The surface this binder covers is built from helices and the loops around them, with exposed aromatic side chains lying next to a run of acidic ones. It belongs to a putative gamma-glutamylcyclotransferase from Phaeodactylum tricornutum, and the binder is a nanobody. All the structures and binding effects here come from computation, and none has been measured.

Target: MPHSLFVYGTLMAPEVVKTLIGRVPPSMPAILKGYIRHPVIGHVFPGLIKCRDDNVCTEGLMYHELDYKEMRVLDWFEDVEYTRTNIEVQLVGDDSLNIETTQVYVWTNPGSDLDVAKSWVYREFRENRLDWYLKNTVKPCRHGLDELNY

Starting nanobody: QVQLVESGGGSVQAGGSLRLSCAASGNFSSISKAGWFRQGPGKEREGVASIKRSDDLTYYTDSVKGRFTISQDNAKNTIYLQMNSLKPEDTAMYFCAGRNFGDGSEDGGSYYSYWGRGTQVTVSS

Folding the sequences together gives this model.
Amino acid sequence: MPHSLFVYGTLMAPEVVKTLIGRVPPSMPAILKGYIRHPVIGHVFPGLIKCRDDNVCTEGLMYHELDYKEMRVLDWFEDVEYTRTNIEVQLVGDDSLNIETTQVYVWTNPGSDLDVAKSWVYREFRENRLDWYLKNTVKPCRHGLDELNY
Amino acid sequence: QVQLVESGGGSVQAGGSLRLSCAASGNFSSISKAGWFRQGPGKEREGVASIKRSDDLTYYTDSVKGRFTISQDNAKNTIYLQMNSLKPEDTAMYFCAGRNFGDGSEDGGSYYSYWGRGTQVTVSS
């Protein structure tokens, strides 16, 4: 069965996803209401948490046409502090009521590990941290799976 | 810091079983992913099994599927490899490896930062 996944952080980078699963899946811009992302203190990636204010939005991408094996790779890549959760997103397009049910990785560790005074900014990550992240985190993760022929 | 120590290796006849243990000392709660690797005589090191500790997501190399089981016991700070239906080709030095949440590797090194010294498994015909 094909899967879909809303991504809001480092998985928005096509280089990251391509390294992990060998391709960039089809994507659509999407908005997740009622959730907010913050930098994880000491790390280059964000955590996403539920916010009581539905006017708060997080912009991201919805990947679709993911297969089971690709989802297992992404579940493996996402560390212990995230839980994959069912949610609804609003697709960004010509139609004003284009709502889709999908999944998202939600931060489940203590909120005190998040820098709640800041927003996580994708462009800043891409310009300043992406090359390091690919070399030191993403590629080693892929190599570890390759050693298992996965 | 975490230190990993393997135990449970030894010699068995083909068809036998062994359980390897990987005892962790130090901050075991920081280890998010663990794995077992092996290196046979004259061969390159290969992955055997891995586990994501938060949800017990597991992976196995094809040659051990259905015979080996990776598991954990958080109360004992230990990762296990139960090896059943052992074959002579399973003969190898077995290594436990671990990775902390969010670790990067300097200079693009290994995904796993912590490695044990290994325990020998020998399977006779």

Residues are numbered sequentially along each chain, without an antibody numbering scheme. Each mutant changes one binder residue in the working design, the best version so far.

We begin in CDR3 with D103P, where the aspartate only grazes the target's N136 and T137. The mutant looks like a far worse binder in the prediction. Proline settles against the target's H43 and W132, but the binder's F101 leaves target F45 and W107, and its S105 loses a backbone hydrogen bond to N136. The rigid ring probably bends the loop at its neighbours' expense.

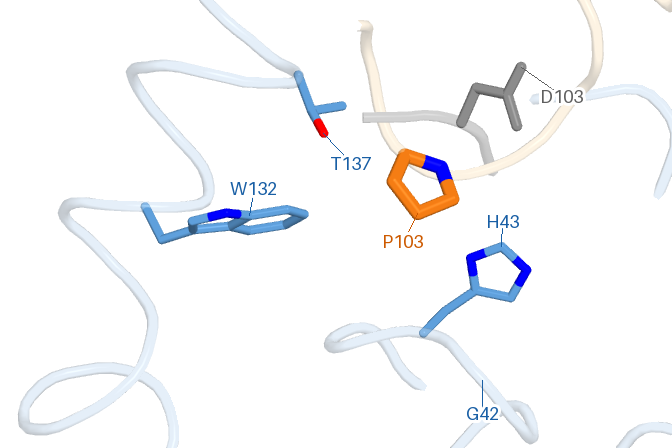
D103P near target G42, H43, W132 and T137, with the old side chain gray, the new one orange and the target's residues blue. In every panel, a dashed line is a polar contact in that particular model; some don't hold up in repeat predictions, and the text doesn't count them.

Y111L replaces a CDR3 tyrosine that rests on the target's P140 and C141. Compared with the working design, it gives much looser predicted binding. No reliable bound arrangement emerges. Leucine may lack the reach and flat face needed to cover this patch.

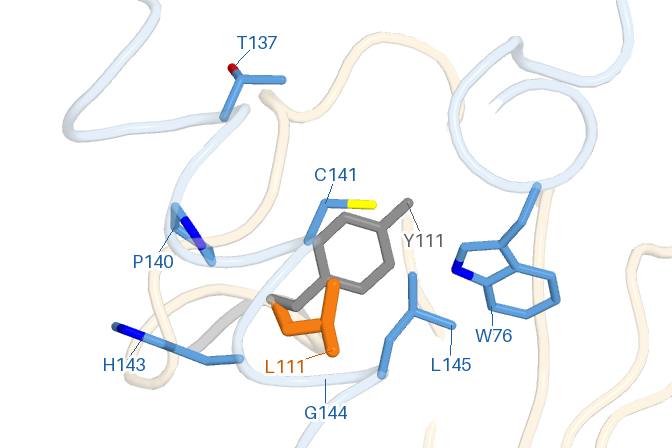
Y111L laid onto the earlier design's pose, near target W76, P140, C141 and L145.

In CDR2, L57I alters a leucine lying against the target's D75 and W76. The computed result is a large setback. Isoleucine keeps D75 but loses W76. Despite some new packing elsewhere, the framework's contacts with target E147 disappear, as does the hydrogen bond from binder G102 to D79. Branching closer to the backbone seems enough to unsettle the fit.

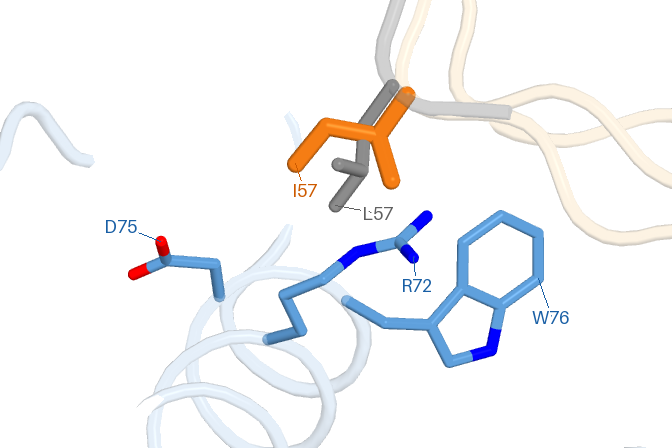
L57I beside target R72, D75 and W76.

K52Y swaps out a CDR2 lysine that hydrogen-bonds to the backbone of target D75 and E78 and leans on W76. Predicted affinity drops sharply, and the model cannot place the mutant with confidence. Lysine offers backbone carbonyls a positive charge on a slender, flexible arm, which tyrosine is unlikely to imitate.

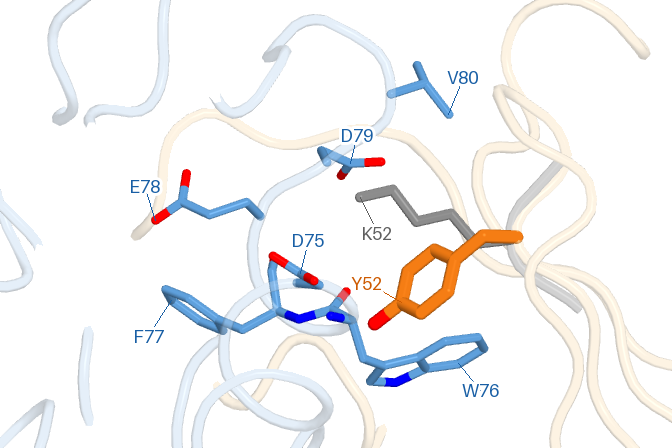
K52Y laid onto the earlier design's pose, near target residues D75 through V80.

D107F changes a CDR3 aspartate that just brushes the target's K135 and N136. This looks like a much weaker binder in the model, with no dependable docking position. Such slight contacts do not explain the loss, though the aspartate might help shape the loop.

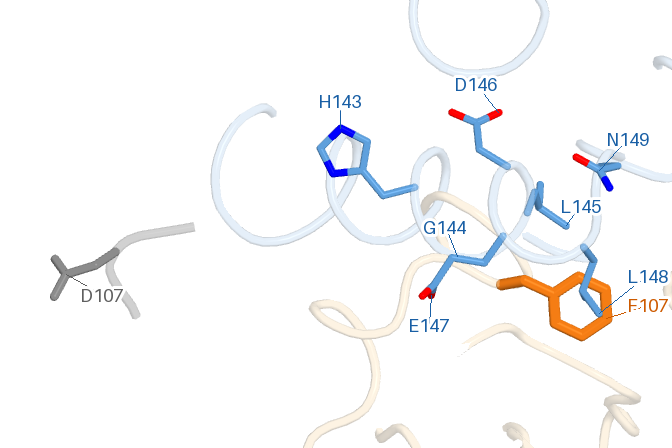
D107F laid onto the earlier design's pose, near target residues H143 through N149.

Y112L, also in CDR3, replaces a tyrosine at the fringe of the target's W76. It produces far looser computed binding than the working design. Again there is no trustworthy complex to inspect. Since the ring hardly meets the target, its job may be to support the nanobody's own structure.

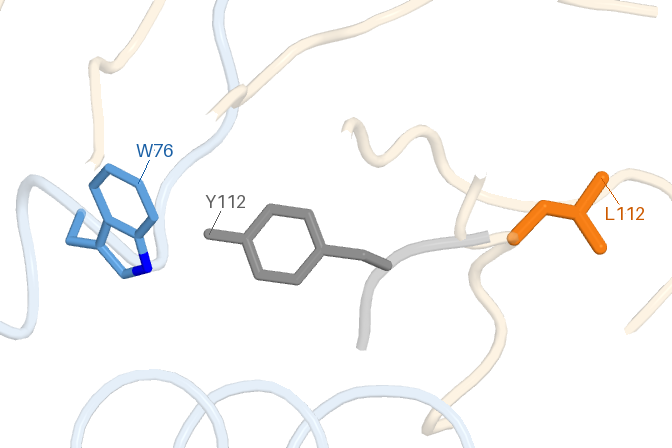
Y112L laid onto the earlier design's pose, beside target W76.

G104S adds a side chain to a CDR3 glycine in faint contact with the target's W132, N136 and T137. The mutation is a predicted improvement. Serine nestles against W132 and N136, while binder S105 reaches target P140 and binder K33 packs against D79. A small side chain plausibly fills spare room and steadies the loop. G104S joins the working design.

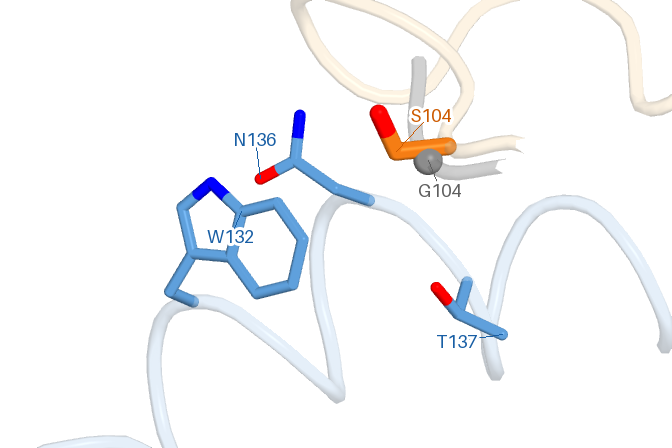
G104S beside target W132, N136 and T137.

Y59F removes the hydroxyl from a CDR2 tyrosine that hydrogen-bonds to the backbone of target R72 and packs against R72, W76 and Y150. Predicted affinity rises. The hydrogen bond goes, but the ring keeps its partners and adds L145, and binder F101 picks up target Y82. This largely hydrophobic niche apparently suits a plain ring better than a polar tip. The working design now carries G104S and Y59F.

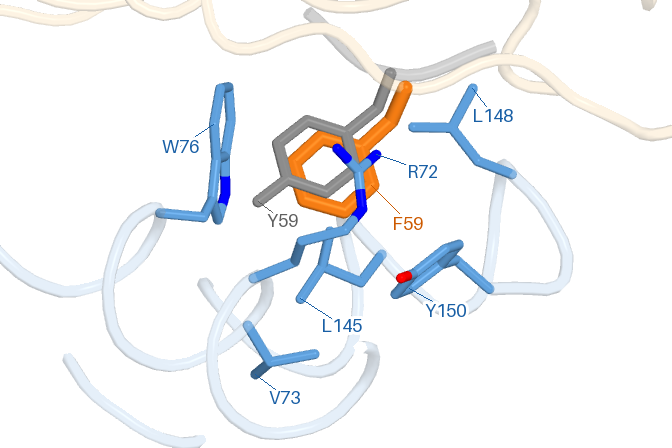
Y59F among target R72, V73, W76, L145, L148 and Y150.

S50F enlarges a CDR2 serine that sits against the target's W76. The mutant looks neither better nor worse in the prediction. The ring adds target G144 and L148, and binder F59 also reaches L148, but F101 lets go of Y82. The extra bulk seems to fit without a net benefit, so serine stays.

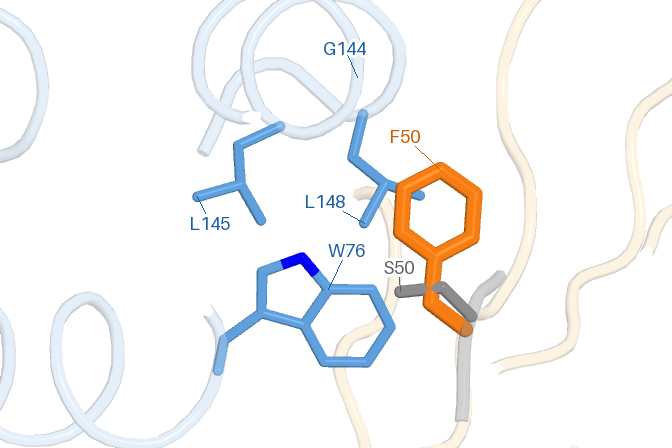
S50F near target W76, G144, L145 and L148.

G109T changes a CDR3 glycine that skims the target's P140. Modelled binding is equivalent to that of the working design. Threonine merely grazes target H143, while binder S105 gains a backbone hydrogen bond to N136 and F101 loses Y82. The position is probably too peripheral to matter much, and the mutation is left behind.

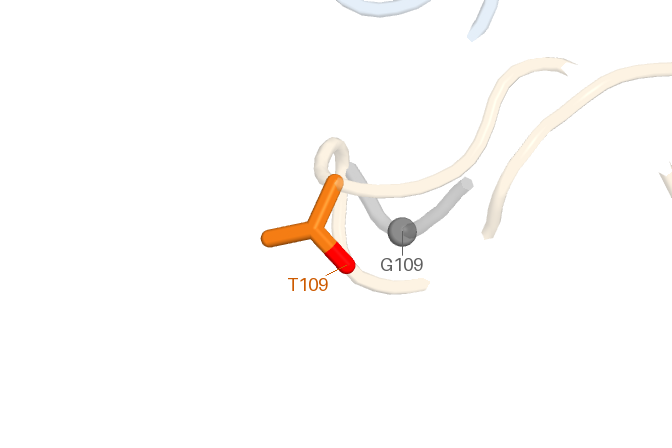
G109T, with no target residue close enough to be drawn.

N100K puts a positive charge in CDR3, where asparagine makes only glancing contact with the target's D79. The change is computed to be neutral and is not kept. Lysine stays just as distant, and binder F101 again slips off target Y82. An opposite charge nearby evidently does not guarantee a salt bridge.

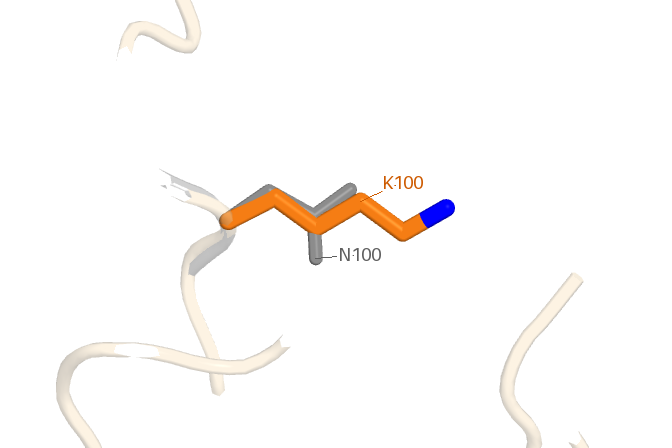
N100K, with no target residue close enough to be drawn.

S105A trims a CDR3 serine that packs on the target's P140 and shares a backbone hydrogen bond with N136. Predicted affinity holds steady. Alanine preserves both interactions, suggesting that the hydroxyl is dispensable. A salt bridge also appears between binder R99 and target D79, but the working design is unchanged.

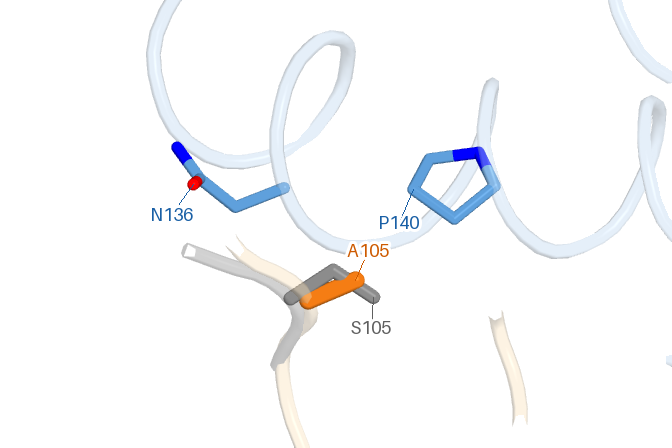
S105A beside target N136 and P140.

In CDR1, S32R replaces a serine that hydrogen-bonds to the target's D79 and touches V80. The mutant looks like an equally good binder in the model. Arginine lies along D79, V80 and E81 and forms a salt bridge with E81, while binder F101 reaches target V40. The salt bridge may simply offset the lost hydrogen bond, and serine is retained.

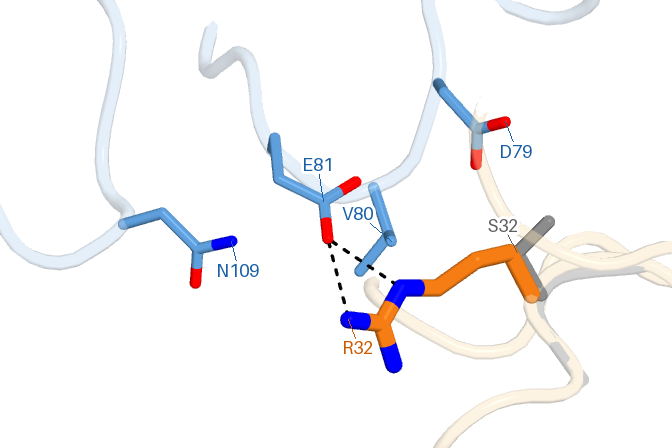
S32R near target D79, V80, E81 and N109.

G109R returns to the glycine at the edge of the target's P140. Against the working design, it yields about the same predicted binding and is set aside. Its backbone hydrogen-bonds to target H143, and binder S105 gains the same bond to N136 seen with threonine. Neither replacement makes much use of its side chain, which may explain the tolerance.

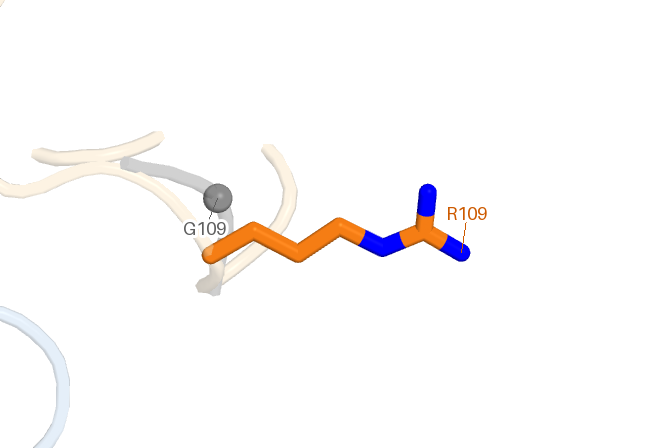
G109R, with no target residue close enough to be drawn.

N100S shortens the asparagine that brushes the target's D79. In the calculation this is a neutral change, and it is not adopted. Serine makes no lasting contact with the target. Together with the lysine mutant, this suggests that the side chain here contributes little.

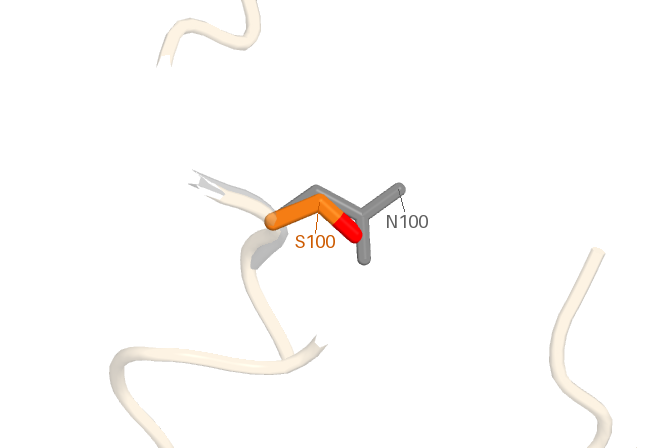
N100S, with no target residue close enough to be drawn.

I51F introduces a ring in CDR2, where isoleucine scarcely meets the target's W76. Expected affinity is essentially unchanged, so isoleucine remains. Phenylalanine is no more engaged, although binder K52 now touches target V80. This side chain probably faces into the nanobody.

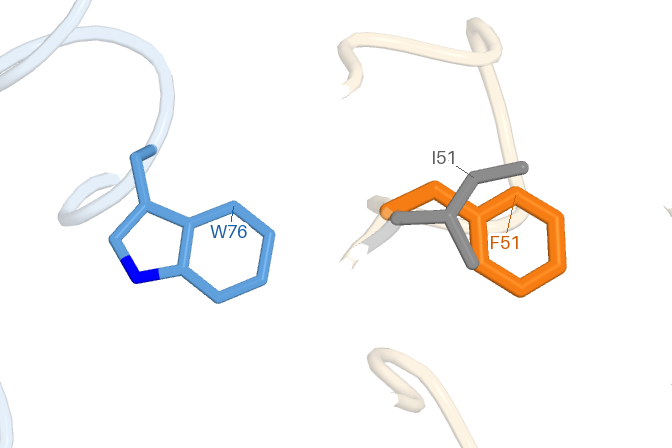
I51F near target W76.

K52W revisits the lysine that bonds to the backbone of target D75 and E78 and now packs against both W76 and D79. The mutant looks far worse in the prediction. As with tyrosine, no credible complex is found. Both aromatics add bulk and remove the charged amine, and either effect could be responsible.

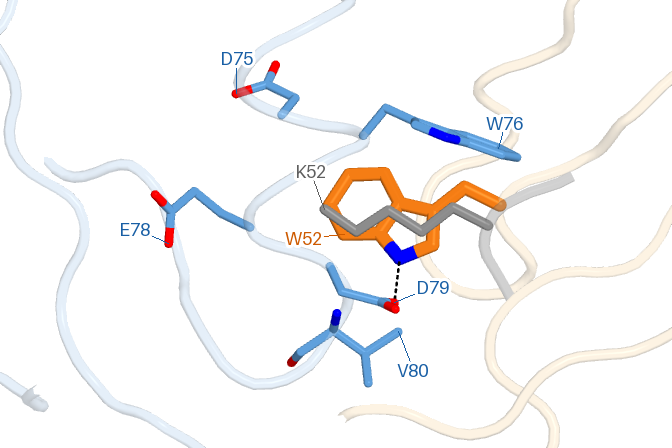
K52W laid onto the earlier design's pose, near target D75, W76, E78, D79 and V80.

The best design overall carries G104S and Y59F. It is predicted to bind far better than the starting nanobody, and its interface is modelled with confidence.

Final nanobody: QVQLVESGGGSVQAGGSLRLSCAASGNFSSISKAGWFRQGPGKEREGVASIKRSDDLTFYTDSVKGRFTISQDNAKNTIYLQMNSLKPEDTAMYFCAGRNFGDSSEDGGSYYSYWGRGTQVTVSS

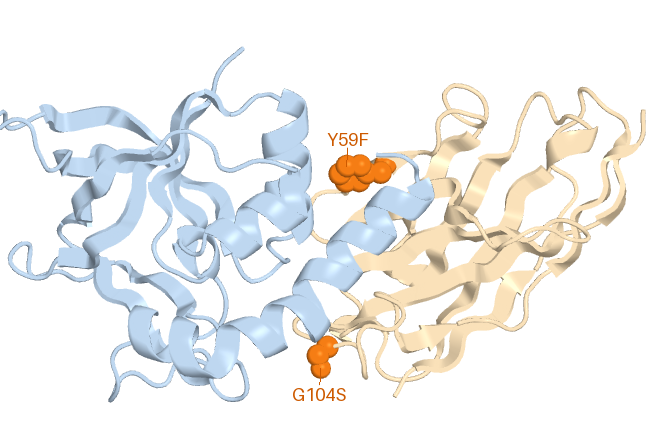
The whole final complex, with the target pale blue, the binder pale orange and the side chains that differ from the start as orange spheres.

The predictions favor a binder that surrounds the target's W76, here with K33, S50, K52, L57, F59 and Y111. They prefer leucine to isoleucine at binder position 57, phenylalanine to tyrosine at 59, and tyrosine to leucine at 111, over target P140 and C141. Lysine suits position 52, where it bonds to the target's backbone near the acidic loop. K33 makes similar bonds, though it was never varied.

In CDR3, the models favor a small serine at 104 against target W132 and N136, with the backbone of 105 bonded to N136. Binder F101 covers target F45, Y82 and W107, and the framework's F37, R45 and G47 hold target E147, although these positions too are untested. Binder positions 32, 50, 51, 100, 105 and 109 accept the replacements tried without a predicted gain, even when new contacts appear. The changes to avoid, by these predictions, are aromatics at 52, proline at 103, phenylalanine at 107 and leucine at 112. The latter three show that a residue can matter greatly while hardly touching the target.